Engineer: A tryptophan on a helix of Immunity protein 42, from Pseudomonas, marks the site for this nanobody.

The target sequence: MIFGDPHNFAILIQCFPEWGDSTSKNGIFHFCIDGFFLPEEIKTSTLWVDVYSLLDNSNPLYVFQDDKDIFEKDAKSAFIHMLGMISPELIGEDESEEFEQSYRFQASTENINDSGYAVFAVSDNDLVRVLGARHSKLQQDGGGGCHWERVVSFDVKEAYIEKDKIIGVLAGVRNYYSSI

The starting nanobody: EVQLLESGGGLVQPGGSLRLSCAASGRTSSLYAMGWFRQAPGKGREFVATIRWNGEDTYYGDSVKGRFTISRDNSKNTAYLQMNSLRAEDTAVYYCAAVASGNRFPFLEHRYDYWGQGTQVTVSS

Co-folded model of the target and the binder:
């Protein structure tokens, strides 16, 4: 099921009963931003993690977070700023001893965060700006191990959506999850 | 530097109840959340429930929602898991776990910094 406009902003949520069991509902969960899926890859997700991350009072798609200064930045600068609020290391900076981590604008779910992607949302008046990109890739060490390697130049996808349309998208996701 | 001690496990009949306790000691001022995971034989650890340490927010895995209740007593640095309407599939080793400050969504196993030794819960007719 896709909720919203996949050419602008939407959420894809689909349960595959054969991927789970009597105790789990597994499937796929993706943001659609500007016609691109985030994550790009198909990965099995435990859907309650995504739904509970999305429909939480700390999520800026659920309880809108206004910030005109961030809203008006260019897409790359806005993404870098909000990613740096989570972790300076992800934007190639050292963490100061005075750094205070903030998830205020993080819209991505825990499963999406674990995939090396970030999605942010920031609001001004009736509009919500959604920004998303891959920030890290899992790489092979050549000795059989793996490590995360940060992306140096972000390919930021963005969309502007009215608050009322986002409310409708989230209601669709809630109703779908309740029916499965 | 946080140590977690579970108690309250045991044998119970289907439909019965148990209450698990998890006492935290050491540098507990940095704790963000405390909760439980469980591991049935031959399976990975499954999220059960968590509670934010300085708030009212509680989270439950789908398999236990409506049957289990998590609570806390910060004066004792203790979290409690009330398990009602127990079923055979609830049989597992229950591990208390804790998250240091700064974690937003304490749903995933690898987000937890401290772990207890586990307590066996067996639901058997």
């Amino acid at each position: 099921m896709i909720f919203g406009d996949p050419h602008n902003f939407a959420i894809l949520i689909q349960c595959f009963p054969e991927w789970g069991d009597s105790t789990s509902k597994n499937g796929i969960f993706h943001f659609c931003i500007d016609g691109f899926f985030l994550p790009e890859e198909i990965k099995t997700s435990t859907l309650w993690v995504d739904v509970y991350s999305l429909l939480d009072n700390s999520n800026p798609l659920y309880v809108f977070q206004d910030d005109k200064d961030i809203f008006e930045k260019d897409a790359k600068s806005a993404f870098i700023h909000m990613l740096g609020m989570i972790s300076p290391e992800l934007i190639g900076e050292d963490e100061s001893e005075e750094f205070e981590q903030s998830y205020r604008f993080q819209a991505s779910t825990e499963n999406i965060n674990d995939s090396g992607y970030a999605v942010f949302a920031v609001s001004d008046n009736d509009l919500v700006r959604v920004l998303g990109a891959r920030h890290s890739k899992l790489q092979q060490d050549g000795g059989g191990g793996c490590h995360w390697e940060r992306v140096v130049s972000f390919d930021v996808k963005e969309a502007y959506i009215e608050k009322d349309k986002i409310i409708g998208v989230l209601a669709g996701v809630r109703n779908y999850y309740s029916s499965i | 530097e946080v140590q977690l001690l579970e108690s309250g496990g045991g044998l119970v009949q289907p439909g019965g109840s148990l209450r698990l306790s998890c006492a935290a000691s050491g540098r507990t001022s940095s704790l963000y959340a405390m909760g439980w995971f469980r591991q049935a034989p031959g399976k990975g650890r499954e999220f059960v429930a968590t509670i934010r340490w300085n708030g009212e927010d509680t989270y439950y895995g789908d398999s236990v929602k409506g049957r289990f209740t998590i609570s806390r007593d910060n004066s004792k640095n203790t979290a409690y898991l009330q398990m009602n309407s127990l079923r055979a599939e609830d049989t597992a080793v229950y591990y208390c776990a804790a998250v240091a400050s700064g974690n937003r969504f304490p749903f995933l196993e690898h987000r937890y910094d401290y772990w207890g030794q586990g307590t066996q819960v067996t639901v058997s007719s």

Numbering is sequential along each chain, without an antibody scheme. How do the two meet?

Analyst: The structures, and every verdict on whether a change helps, harms or leaves binding alone, come from computation rather than measurement. That tryptophan, target W48, lies against binder framework residues F47 and D62 and against F107 in CDR3. Elsewhere in CDR3, R104 hydrogen-bonds to target S58 and Q106, F105 and L108 rest on the target surface, and H110 and R111 face an acidic patch formed by target E110 and D114.

Engineer: What does P106Y/R111Y do in CDR3?

Analyst: It gives a large predicted gain and becomes the parent sequence. Binder R111 forms salt bridges with target E110 and D114, whereas Y111 lies against E110 and hydrogen-bonds to D114. Binder P106 has no lasting contact, but the backbones of Y106 and F107 now bond to target E110. Removing proline frees a backbone NH, which may help, though this variant cannot separate the substitutions.

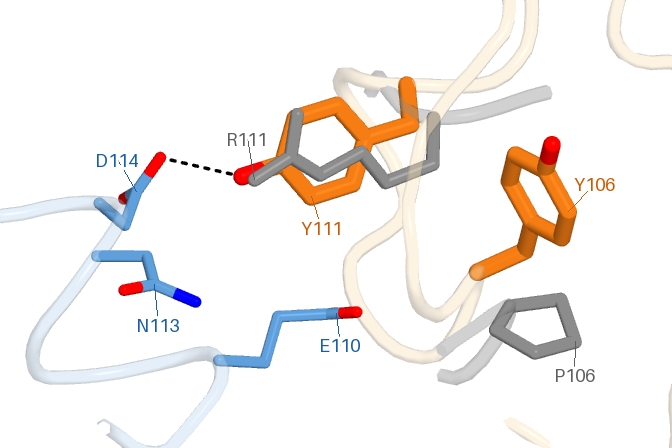
P106Y/R111Y near target E110, N113 and D114, with old side chains gray, new ones orange and target residues blue. Only one of the repeated predictions is pictured each time, with dashes for its possible hydrogen bonds; the discussion ignores those that don't recur across predictions.

Engineer: And L108G, in the same loop?

Analyst: It ranks lower, so leucine stays. Glycine keeps the backbone hydrogen bond to target E110 but has no side chain to pack against E110 and D114, which may account for the loss in this parent sequence.

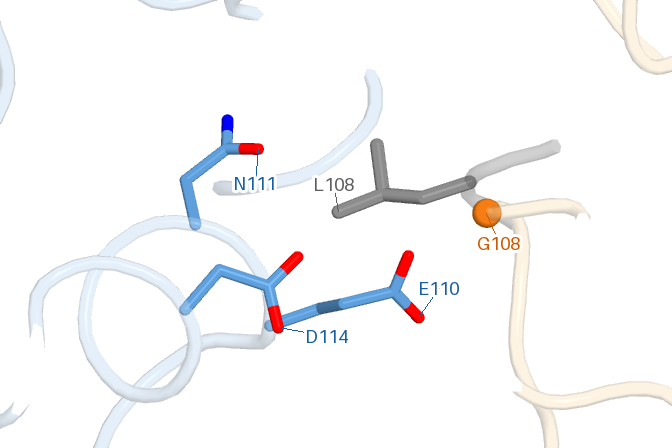
L108G beside target E110, N111 and D114.

Engineer: What about N103T in CDR3?

Analyst: Predicted binding is essentially unchanged, and the substitution is not kept. Asparagine only grazes target Y103, and threonine similarly brushes Y103 and E110.

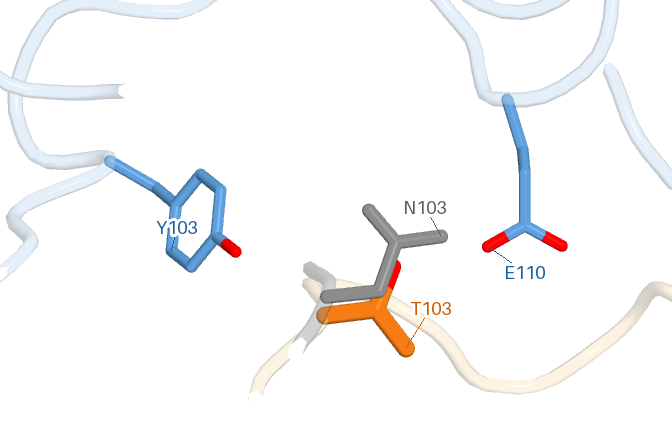
N103T with target Y103 and E110.

Engineer: How does nearby F105Q fare?

Analyst: It is predicted to weaken binding greatly. The phenyl ring covers target S53, D56 and E110. Glutamine retains only E110 of these and adds a hydrogen bond to target N113, while binder R104 loses part of its hold. A flexible amide seems a poor replacement for a broad ring here.

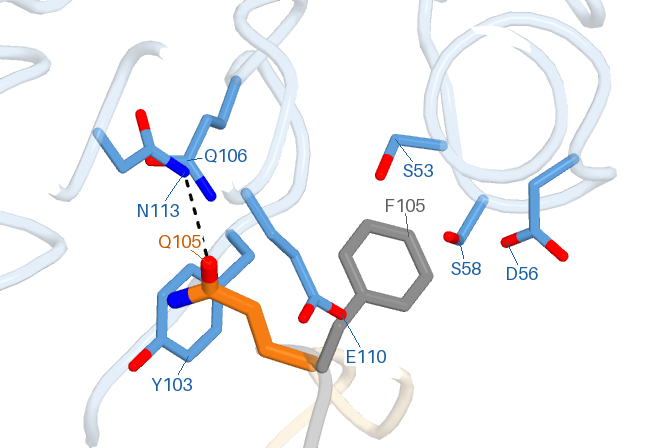
F105Q among target S53, D56, E110 and N113.

Engineer: What happens with T58P in CDR2?

Analyst: This is a better predicted binder and the new parent sequence. Neither residue makes sustained contact with the target, although the backbone of binder F105 gains a hydrogen bond to target E110. Proline restricts the backbone, so the effect may be indirect.

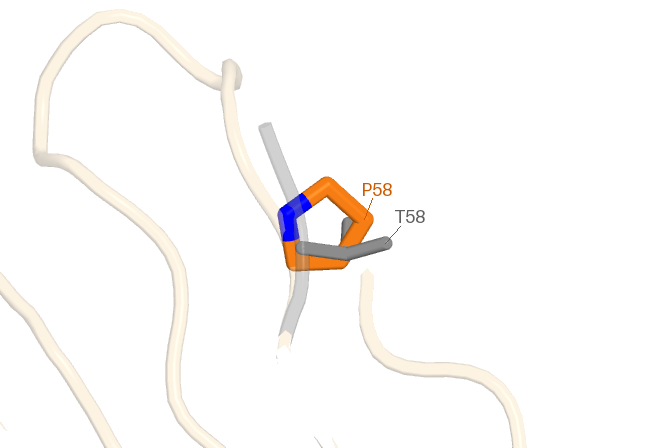
T58P, with no target residue close enough to draw.

Engineer: And G102I in CDR3?

Analyst: It brings a large predicted loss. Glycine skims target Y103, and isoleucine only skims Q101 and Y103. Hydrogen bonds from binder K43 to target S22 and binder Y111 to target D114 disappear. Perhaps the loop needs glycine's small size or flexibility.

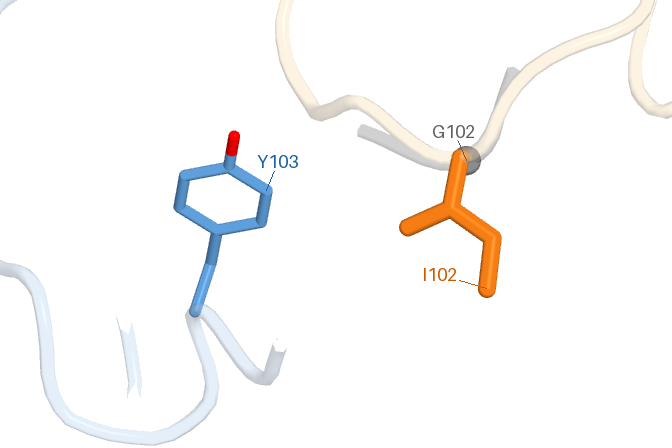
G102I near target Y103, with the old binder laid onto the new pose.

Engineer: What does L108G do now that the binder carries P58?

Analyst: It ranks about level, and the parent sequence keeps leucine. Packing against target V49, E110 and D114 goes, while the residue's backbone bond to E110 survives. The leucine's value seems to depend on the surrounding sequence, for reasons the contacts leave unclear.

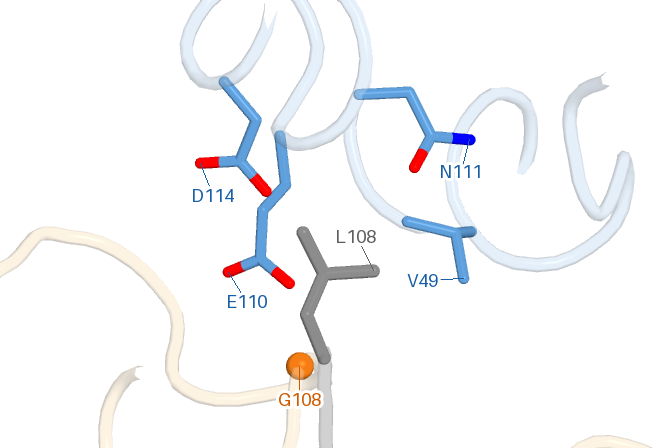
L108G beside target V49, E110, N111 and D114.

Engineer: How about N103S?

Analyst: It is far inferior by the score. The variant cannot be placed reliably on the target, which asparagine's faint contact with target Y103 does not explain.

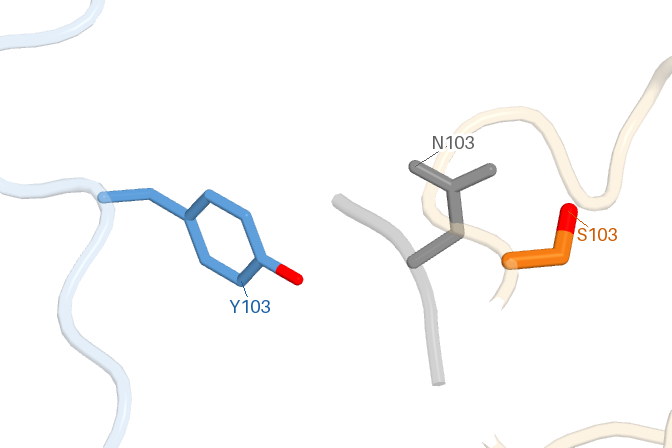
N103S near target Y103, overlaid on the earlier design's pose.

Engineer: And N103L?

Analyst: That ranks far lower. Leucine, like asparagine, hardly reaches target Y103, and binder F105 loses its backbone bond to target E110. An effect on loop shape is possible, but the contacts say little.

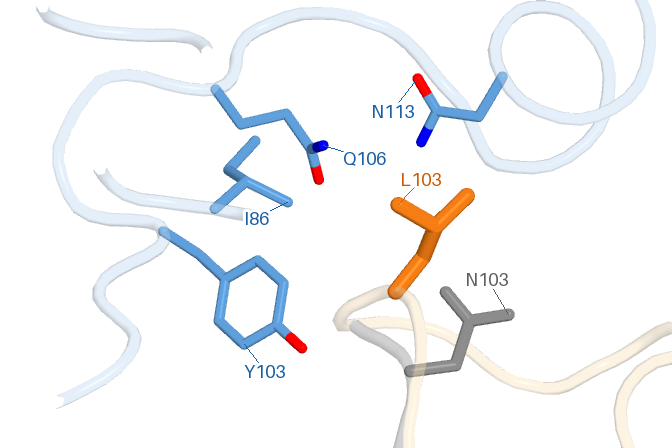
N103L with target I86, Y103, Q106 and N113.

Engineer: What about R104M, next along the loop?

Analyst: The predicted loss is large, and no dependable pose emerges. Arginine lies along target Y103 and Q106 and hydrogen-bonds to the backbones of S58 and Q106, as well as the S58 side chain. Methionine is long too, but its side chain cannot donate hydrogen bonds, which probably matters against these target loops.

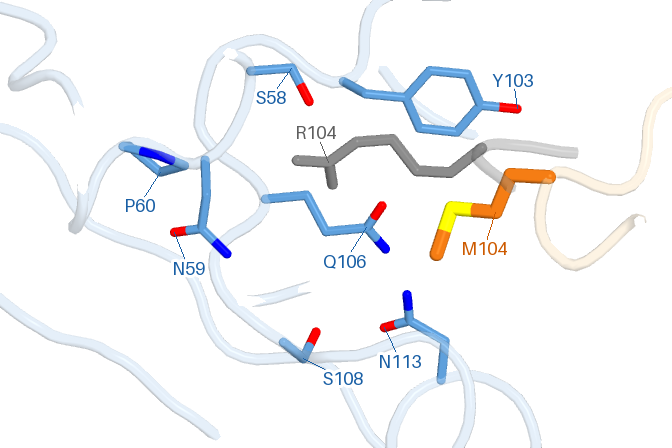
R104M near target S58, Y103 and Q106, overlaid on the earlier design's pose.

Engineer: What does the reversion Y111R do?

Analyst: It makes a much poorer predicted binder. Tyrosine packs against target E110 and D114 and bonds to D114. Arginine forms a salt bridge to E110, but the pose shifts and binder F47 leaves target W48. This isolates the tyrosine's value: despite the patch's negative charge, a ring with a hydroxyl appears to suit it better than a cation.

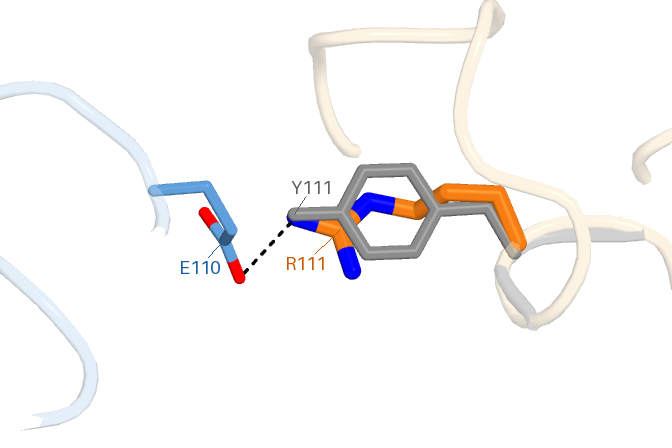
Y111R at target E110, with the old binder laid onto the new pose.

Engineer: And Y106V/L108G?

Analyst: Together they are predicted to weaken binding sharply. Both positions keep their backbone bonds to target E110, but leucine's packing vanishes and binder F105 trades target S53 and D56 for Q106 and T109. Since L108G alone is neutral in this parent sequence, suspicion falls on valine or on the combination.

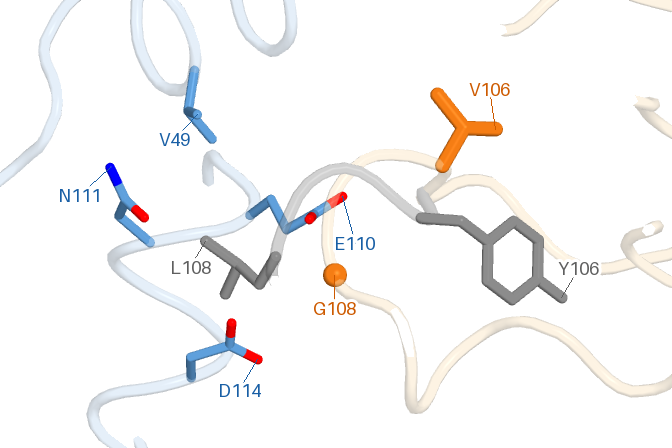
Y106V/L108G beside target V49, E110, N111 and D114.

Engineer: How does N103D/L108Y compare?

Analyst: It ranks far lower, with no trustworthy pose. A charge replaces the amide near target Y103, and a larger ring replaces the leucine against target V49, E110 and D114. Either could be responsible.

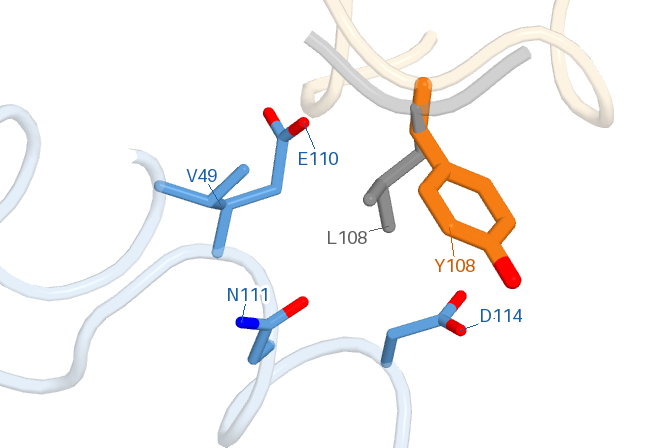
L108Y near target V49, E110 and D114, overlaid on the earlier design's pose.

Engineer: What of N103P/R104P?

Analyst: The pair gives a large predicted loss and leaves the placement uncertain. It removes the arginine that bonds to target S58 and Q106, and consecutive prolines may also distort CDR3. Their shares cannot be separated.

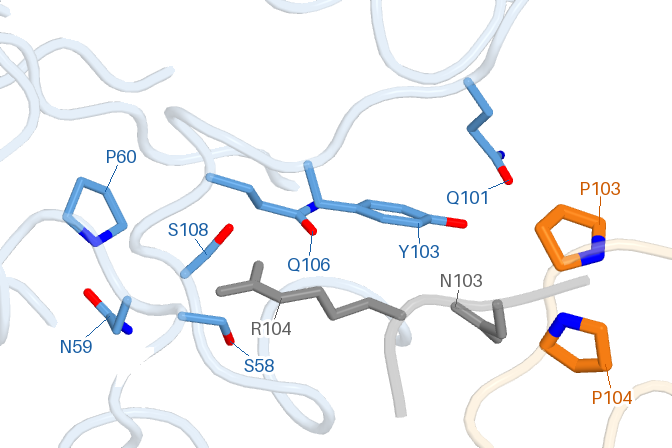
N103P/R104P near target S58, Y103 and Q106, overlaid on the earlier design's pose.

Engineer: And Y111E?

Analyst: It is far inferior by the score, and its binding mode is unresolved. Glutamate gives up the ring and would put a negative charge beside target E110 and D114, so repulsion is plausible.

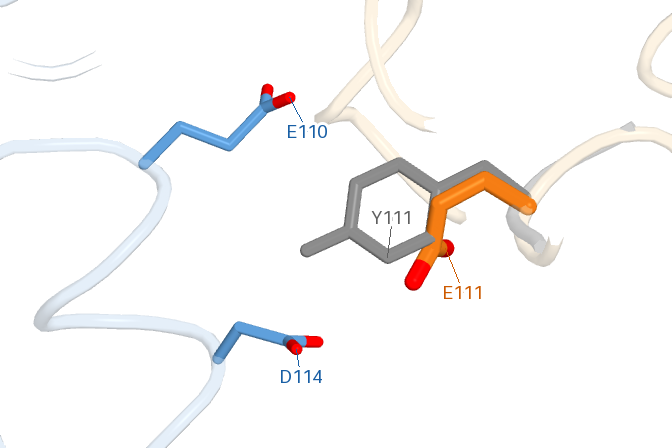
Y111E near target E110 and D114, overlaid on the earlier design's pose.

Engineer: What happens with F107I/L108K?

Analyst: This is a much poorer predicted binder, without a reliable pose. Binder F107 spans target W48, V49, Y52 and E110, and binder L108 also covers V49. A smaller side chain and a charged neighbour probably fit this partly hydrophobic surface badly, though neither can be blamed alone.

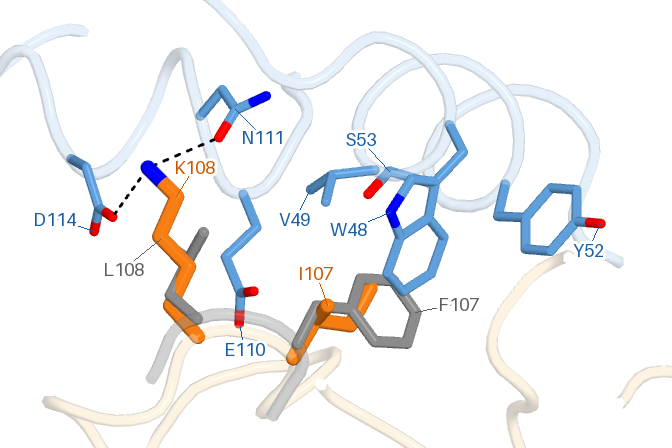
F107I/L108K with target W48, V49, Y52 and E110.

Engineer: How about N103V?

Analyst: It is predicted to strengthen binding and is carried forward. Asparagine grazes target Y103, and valine only brushes Y103 and E110. Contacts with target E110 rearrange: binder Y111 gains a hydrogen bond, while F107 and L108 lose their backbone bonds and F107 its packing there. Valine and the neutral threonine both branch at the beta carbon, unlike serine and leucine, so that shape may make a suitable replacement for asparagine. The contacts alone do not establish why.

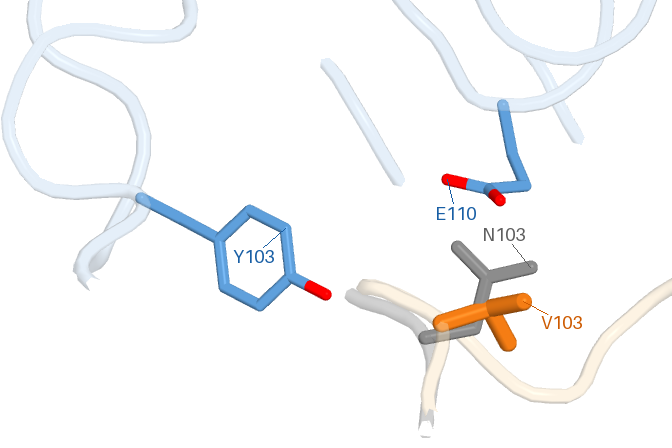
N103V with target Y103 and E110.

Engineer: Which design is best overall?

Analyst: The one carrying T58P/N103V/P106Y/R111Y, which ranks far higher than the start and has a confidently predicted interface.

Its sequence: EVQLLESGGGLVQPGGSLRLSCAASGRTSSLYAMGWFRQAPGKGREFVATIRWNGEDPYYGDSVKGRFTISRDNSKNTAYLQMNSLRAEDTAVYYCAAVASGVRFYFLEHYYDYWGQGTQVTVSS

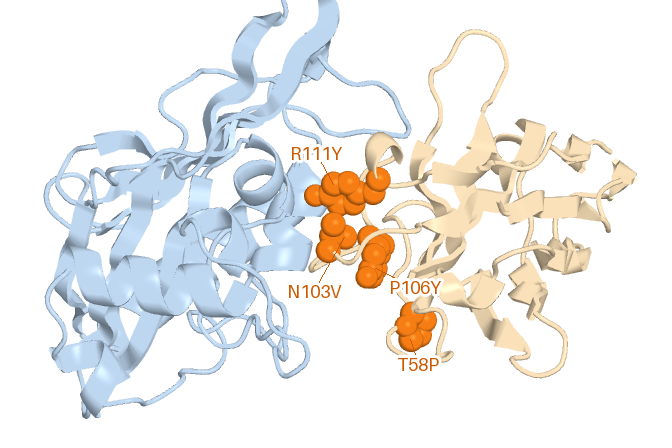
The whole final complex, with the target pale blue, the binder pale orange and side chains that differ from the start as orange spheres.

Engineer: So what does this target want from a binder?

Analyst: The predictions favor an interface led by CDR3. Binder position 104 calls for arginine to bond to the target's loop backbone, and 105 for a ring over target S53, D56 and E110. Binder F107 covers target W48, V49 and Y52, while tyrosine at binder 111 meets the acidic patch alongside H110. Binder F47, Y59, D62 and K65 add supporting contacts.

Where the binder's side chains make little contact, the predictions favor proline at 58, glycine at 102 and valine at 103, with tyrosine retained at 106. Leucine is the safer choice at 108, though not always needed. They disfavor arginine or glutamate at 111, serine or leucine at 103, bulk at 102, and giving up either the R104 hydrogen bonds or the F105 ring.